User: How can a small protein grip a surface where greasy side chains and an exposed strand edge lie among charged residues? That is the problem posed by a TIGR00725 family protein from the Parcubacteria group, faced here by a 65-residue minibinder.

Target sequence: MAIKKQKSKIKVAVIGSSRYDEIDDVHRKIAYDIGRAIADSECILLTGGGKGVSEFVANGAIENGGLCIGISPADSYKNHVDVFKNPAHVFDALIFTGFGHKGRNVVLIRSCDIVIALDGGVGTLNELTIALDEGKDIGILSGSGLILNYFLDFYNKISNQRKFNGSVIVKDKPKELIKALIELHLEDRN

Starting binder: DDDDDDDVRIRVYFNDDSAQEVVVTPDDDDVDVRVRFFNARGREFAIILEFDKDGGIDIIIVELD

Predicted structure:
């Protein structure tokens, strides 16, 4: 049995758009650089196993010696590839929950220490509100799309009335964002 | 299994020839299921699946020496 309380690595979930037609070369590079930064920081990347942003982040992590684990909504490899149309070979391991997208989101977010959101839609907002309610630290890159700007506005307004156990931070660059999130997480554990 | 209304079937696939399937049910809420693997750089890891009383699943990942 692996020792449950042995020094565990920080788990970073990255969420974002699954649509290739919404992701240009600049966004692909940013996603890749986040994956690289996670690997360079010896953190573990968790994704929902999907295409798009999550896939490019996974490439960045794995190609730079990191560990990437996908938490799939599918119940099997065949289901993951054939029904959900998701990639398989960009992960060191795929865990097939069989819970569908919304049920998988709960497992993904509960299992991580830190959430990073890149460009996305309503599904990303669902994951962000789970993260907020679970007290996770959340990182967002500046210049994020409309949904993430509305999330930030919502967070700022409701924080005046309620304290959350996690923080939301915004940075301009992937490396700065990862460093700040790790520092925040480690300070909370001291 | 024919009574699958509460069953959780967790399968793990590794990006090589080694595929492992672990079936965990909610009735095994104390089960600490371990799946060991090596990443592409030869570092060994374990995935641990923990079920809590609310039916939640937490995934813990530990690097092994």
């Amino acid at each position: 049995m692996a020792i449950k309380k042995q020094k565990s690595k920080i788990k970073v979930a990255v969420i974002g758009s699954s649509r290739y037609d919404e992701i240009d070369d600049v966004h692909r590079k940013i996603a890749y650089d986040i994956g690289r930064a996670i690997a360079d920081s010896e953190c573990i990347l968790l994704t929902g196993g999907g295409k798009g942003v999550s896939e490019f982040v996974a490439n960045g992590a794995i190609e730079n010696g990191g560990l990437c684990i996908g938490i799939s909504p599918a119940d099997s490899y065949k289901n993951h590839v054939d029904v959900f149309k998701n990639p398989a070979h960009v992960f060191d391991a795929l865990i097939f929950t069989g819970f569908g997208h919304k049920g998988r989101n709960v497992v993904l977010i509960r299992s991580c220490d830190i959430v990073i959101a890149l460009d996305g839609g309503v599904g990303t907002l669902n994951e962000l509100t789970i993260a907020l309610d679970e007290g996770k630290d959340i990182g967002i890159l500046s210049g994020s799309g409309l949904i993430l700007n509305y999330f930030l506005d919502f967070y700022n307004k409701i924080s005046n009335q309620r304290k959350f156990n996690g923080s939301v931070i915004v940075k301009d660059k992937p490396k700065e964002l990862i460093k700040a999130l790790i520092e925040l997480h480690l300070e909370d554990r001291n | 299994d024919d009574d699958d209304d509460d069953d959780v079937r967790i399968r793990v696939y590794f990006n090589d020839d080694s595929a492992q399937e672990v079936v965990v049910t909610p009735d095994d809420d104390d089960v600490d299921v371990r799946v060991r693997f090596f990443n592409a750089r030869g570092r060994e890891f374990a995935i641990i699946l923990e079920f809590d009383k609310d039916g939640g699943i937490d995934i813990i990942i530990v690097e092994l020496d």

Expert: Burying nonpolar surface has to be balanced against pulling polar groups out of water. Each candidate carries binder mutations and is compared with the template, the best design so far. All structures and effects here are computed predictions, untested by experiment.

User: How does binding shift, if at all, with Phe45Met and Asp52Gly?

Expert: It is predicted to shift downward. In strand 4, methionine still rests against target Leu67, but glycine loses the salt bridge to target Arg110. Binder Phe37 also leaves Leu67, so either loss could matter.

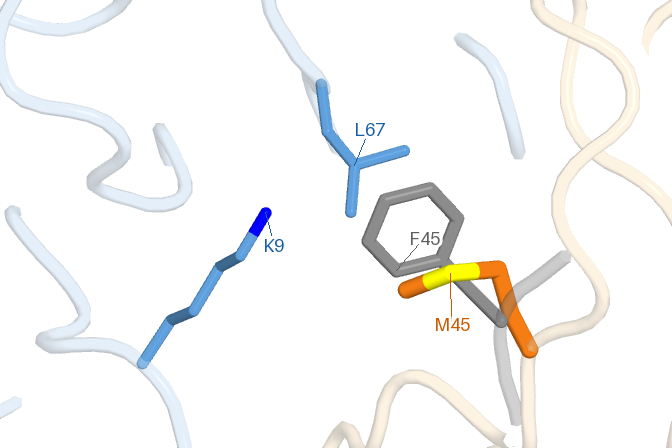
Phe45Met near target Lys9 and Leu67, with the old side chain gray, the new one orange and target residues blue. Here and below, any dashes link polar atoms that lie close in one sampled model; the description keeps to bonds found in a majority of the models.

User: Is Asp65Gly likely to harm binding?

Expert: No, it is predicted to be neutral. This terminal aspartate has no lasting target contact, and glycine only brushes target Lys7.

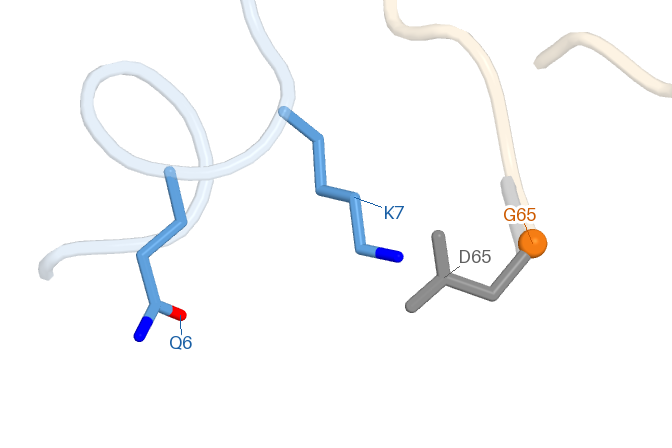
Asp65Gly near target Gln6 and Lys7.

User: Is the binder improved by Phe37Leu and Glu50Pro?

Expert: It appears not; predicted binding worsens, with no reliable pose. In the template, strand 3's Phe37 covers target Leu67 and Glu50 pairs with target Lys4. Proline removes that charge and may distort strand 4.

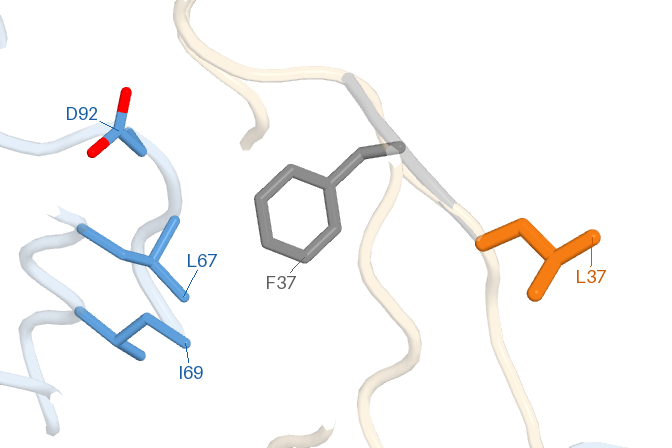
Phe37Leu laid onto the template's pose, near target Leu67, Ile69 and Asp92.

User: Which way does binding move with Glu50Asp and Glu63Arg?

Expert: Downward, in the prediction. Aspartate keeps the salt bridge to target Lys4, but arginine in strand 5 loses both packing and charge pairing with target Lys9. Reversing the charge beside that lysine is the likelier cause.

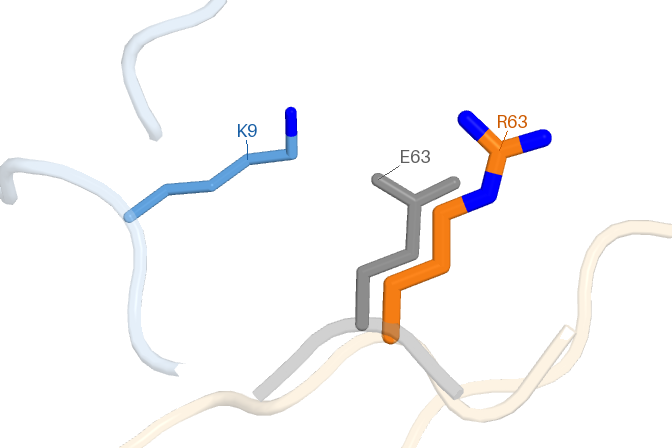
Glu63Arg near target Lys9.

User: Would Ile10Val, Ala40Gly, Gly56Glu and Asp58Glu do harm?

Expert: No, they are likely neutral together. In strand 1, valine leaves target Thr97 and grazes Ile95 and Phe96, while position 40 loses a faint touch on target Asp92. The salt bridge to target Arg110 passes from position 58 to 56, which may compensate.

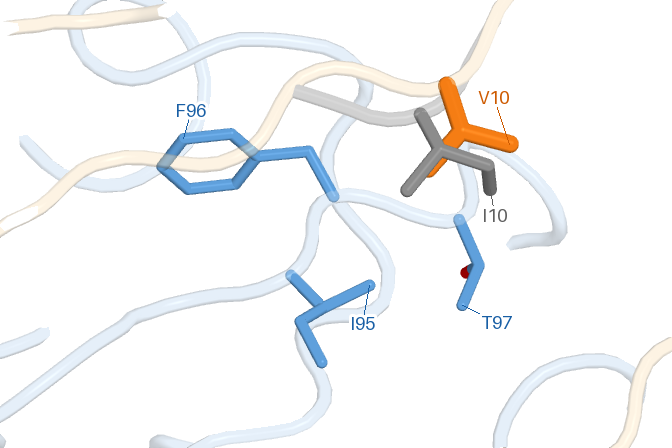
Ile10Val near target Ile95, Phe96 and Thr97.

User: Do Ile10Gly and Arg41Ala improve the binder?

Expert: Apparently not; predicted binding falls and the placement becomes uncertain. The mutations strip away side chains lying against target Thr97 and Gly65, respectively, and glycine may also loosen strand 1.

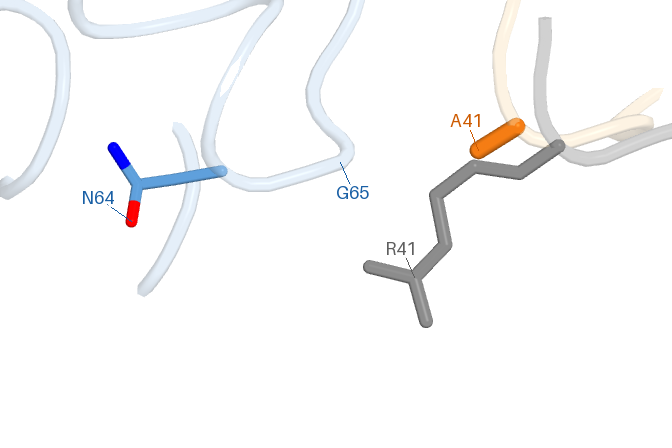
Arg41Ala near target Asn64 and Gly65.

User: How does binding shift with Arg11Asp, Glu50Asp, Ile60Val and Ile61Val?

Expert: Downward, as modelled, with no dependable pose. In the template, Arg11 hydrogen-bonds to target Asp75's backbone, where another acid might be repelled. Glu50 and Ile60 meet target Lys4, and Ile61 meets target Ile44 and Ile69. Shortening them could also contribute.

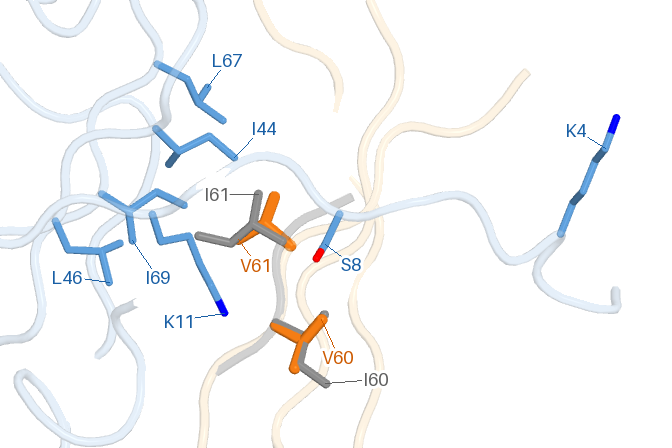
Ile61Val and Ile60Val near target Lys4, Lys11, Ile44 and Ile69.

User: Is Asn39Gly likely to be harmful?

Expert: Yes, it is predicted to be. This strand 3 asparagine only skims target Leu67 and Asp92, and glycine still skims Asp92. The contacts hardly explain the drop; added backbone flexibility might.

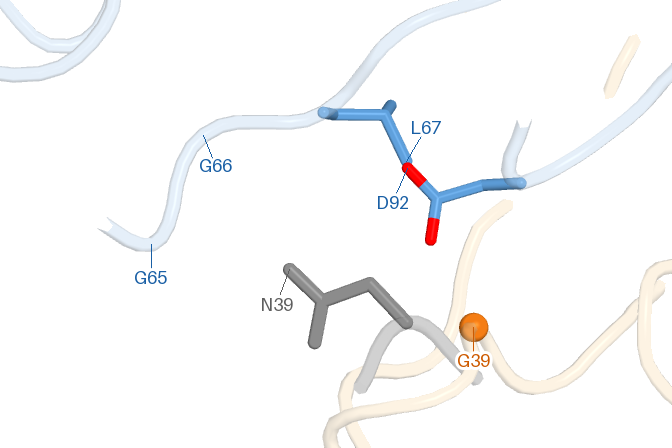
Asn39Gly near target Gly65, Gly66, Leu67 and Asp92.

User: Is the binder improved by Asp65Pro?

Expert: It appears not; predicted binding hardly changes. Neither residue holds on to the target, consistent with the tolerance of glycine at this tip.

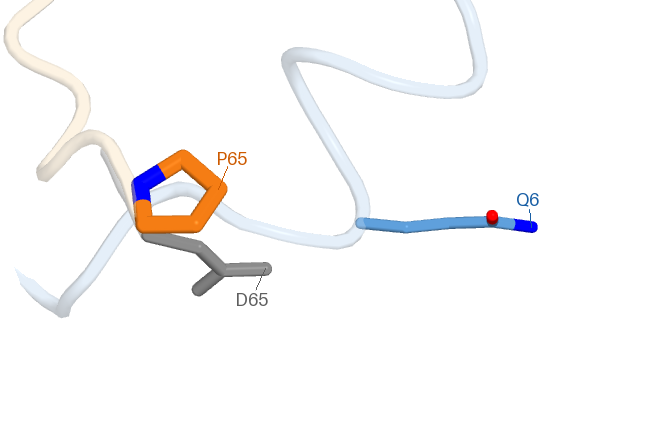
Asp65Pro near target Gln6.

User: What happens to binding with Ile10Arg, Phe37Ser, Arg41Lys and Ile48Glu?

Expert: It is expected to decline, and no convincing pose emerges. Nonpolar contacts with target Thr97 and Leu67 are handed to polar residues, and lysine replaces the arginine against target Gly65. Ile48 has no steady target contact, though an acid there might disturb the fold.

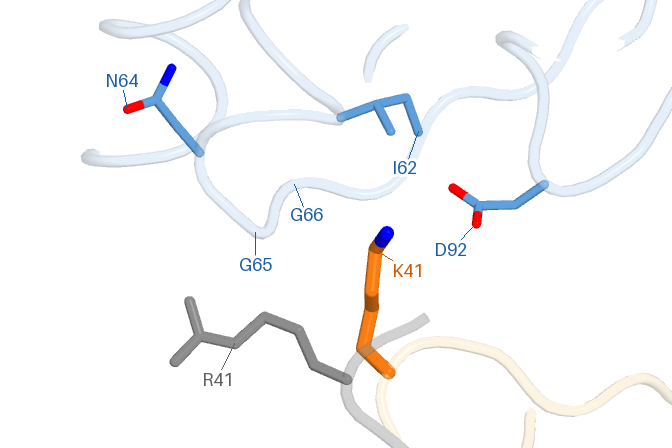
Arg41Lys near target Asn64, Gly65, Gly66 and Asp92.

User: Is Ile47Lys likely to hurt binding?

Expert: Yes, predicted binding is far worse, with no trustworthy pose. This strand 4 isoleucine sits against target Ile95. Lysine would bring a charge into a greasy patch, probably at a steep cost in lost hydration.

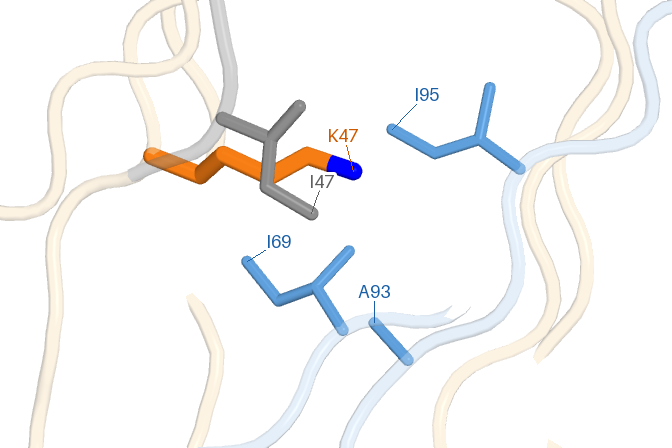
Ile47Lys near target Ile69, Ala93 and Ile95.

User: Does Tyr13Asp improve the binder?

Expert: It appears not; the prediction stays about level. Aspartate loses the ring's packing on target Tyr77 and Leu94 but keeps the Phe96 contact and the backbone hydrogen bond to Leu94. Strand pairing may matter more than the ring, and a new salt bridge from binder Arg41 to target Asp92 may compensate.

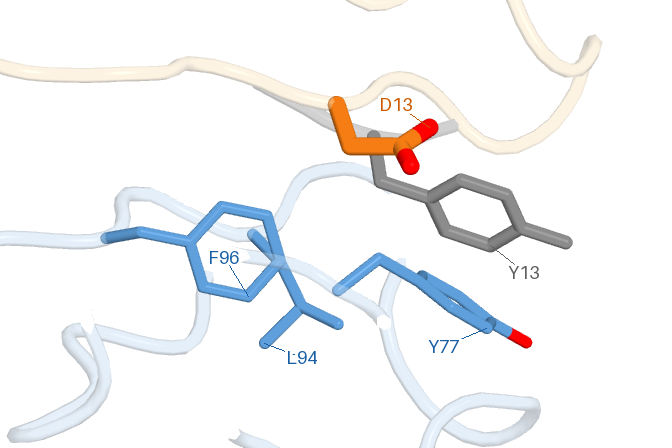
Tyr13Asp near target Tyr77, Leu94 and Phe96.

User: How does binding shift, if at all, with Ile57Leu?

Expert: It is predicted to shift upward, and this candidate becomes the template. In strand 5, leucine keeps target Val107 but loses Phe99 in this model, while binder Arg43 gains a salt bridge to target Glu42. Leucine's different branching may seat the binder better, though the local contacts don't show why.

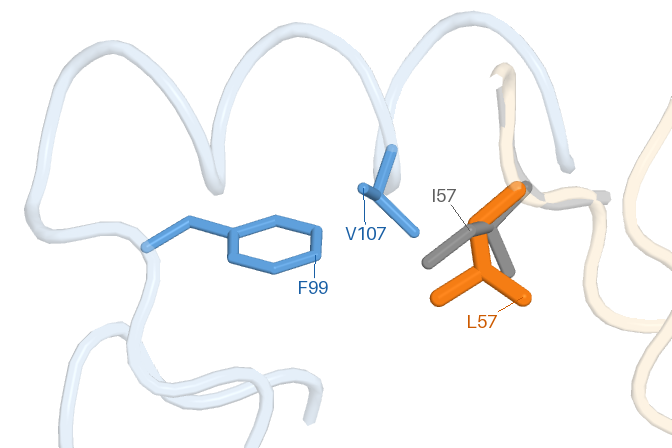
Ile57Leu near target Phe99 and Val107.

User: Are Asp17Tyr, Gly56Tyr, Ile59Asp and Glu63Leu likely to be harmful?

Expert: Yes, predicted binding is far worse, and the pose shifts. Asp59 pairs with target Lys11 but abandons isoleucine's packing on target Ile71, Ile95 and Val107, plausibly the main cost. Leu63 trades the salt bridge to target Lys9 for contact with Ile3. Tyr17 reaches target Tyr77, while Tyr56 finds no partner.

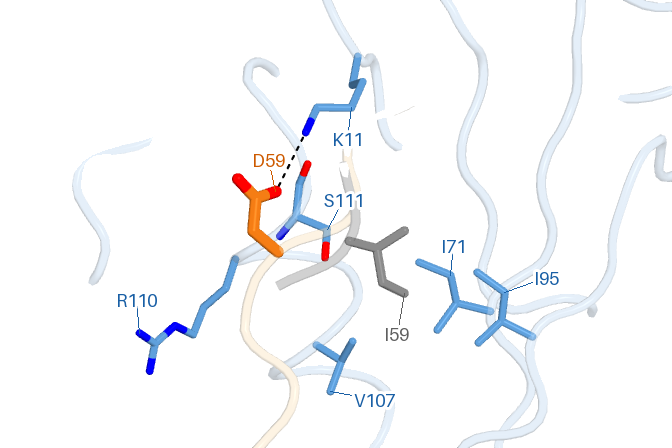
Ile59Asp near target Lys11, Ile71, Ile95 and Val107.

User: Is the binder improved by Leu49Phe and Asp58Leu?

Expert: It appears so in the prediction, and both join the template. Phe49 just reaches target Ile95 from strand 4, where leucine had no steady contact. Leu58 exchanges the salt bridge to target Arg110 for packing against Arg110 and Ser111. Exposed salt bridges often contribute little, so extra burial may outweigh the loss, but neither mutation is tested alone.

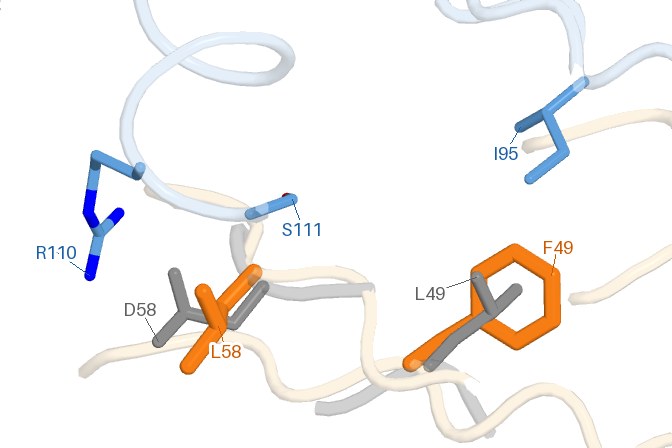
Asp58Leu and Leu49Phe near target Ile95, Arg110 and Ser111.

User: Which way does binding go with Phe45Trp, Leu57Ser, Leu58Ser and Leu64Glu?

Expert: Sharply downward, as modelled. Trp45 adds target Lys9 and Ile44 to its Leu67 contact, and position 64 stays free. Ser58 still meets target Arg110 and Ser111, but Ser57 only grazes target Phe99 and Val107, both covered by leucine in this template. Lost nonpolar bulk is a plausible cause, though tryptophan might also crowd the interface.

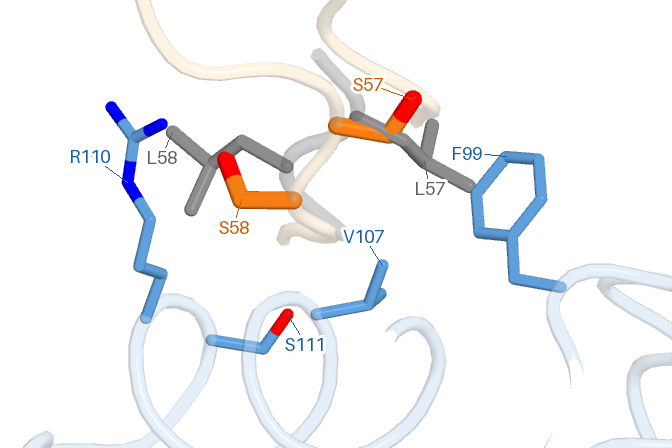
Leu58Ser and Leu57Ser near target Phe99, Val107, Arg110 and Ser111.

User: Would Ile10Val, Arg11Ile, Phe51Leu and Ile60Asp harm binding?

Expert: No, they are predicted to help, and all are carried forward. Val10 moves from target Thr97 to Ile95. Ile11 gives up target Asp75 and Ser76 but keeps packing and backbone pairing with Phe96, and its branched side chain suits a strand. Position 60, unengaged in the template, gains a salt bridge to target Lys11, while 51 stays out of contact. No single mutation can be credited.

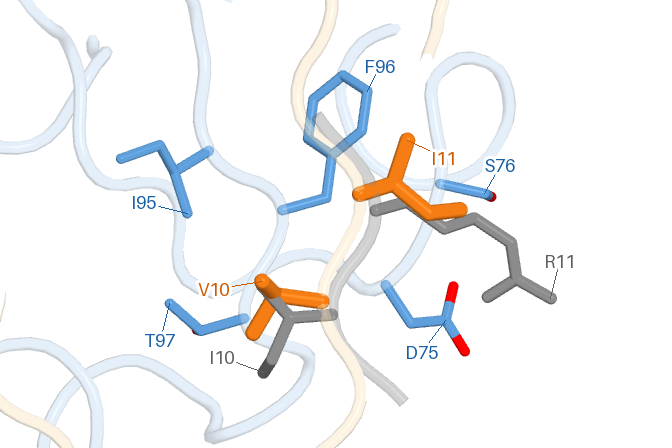
Arg11Ile and Ile10Val near target Asp75, Ser76, Ile95, Phe96 and Thr97.

User: Which design is best overall?

Expert: That candidate, which combines Ile10Val, Arg11Ile, Leu49Phe, Phe51Leu, Ile57Leu, Asp58Leu and Ile60Asp. It is predicted to bind far better than the start, with a confidently modelled interface.

Final binder: DDDDDDDVRVIVYFNDDSAQEVVVTPDDDDVDVRVRFFNARGREFAIIFELDKDGGLLIDIVELD

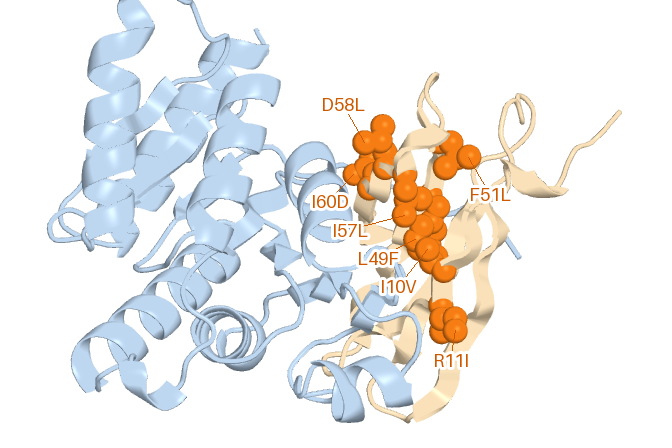
The final complex, with the target pale blue, the binder pale orange and side chains that differ from the start as orange spheres.

User: What does this target want from a binder?

Expert: The predictions favor backbone pairing from binder positions 11 and 13 to target Phe96 and Leu94, beside a nonpolar core. That core uses Val10 and Phe49 on target Ile95, Leu57 on target Phe99 and Val107, Ile59 on target Ile71, Ile95 and Val107, and Ile61 on target Ile44 and Ile69. Binder Phe37 and Phe45 cover target Leu67, Leu58 leans on target Arg110, and position 47 is best kept hydrophobic.

At the rim, they favor acids at binder positions 52, 60 and 63, facing target Arg110, Lys11 and Lys9 respectively. Position 65 and the side chain at 13 look tolerant.

The clearest things to avoid are lysine at 47 and glycine at 39. Aspartate at 59, serine at 57 and arginine at 63 also look unfavorable, though each appears only alongside other mutations.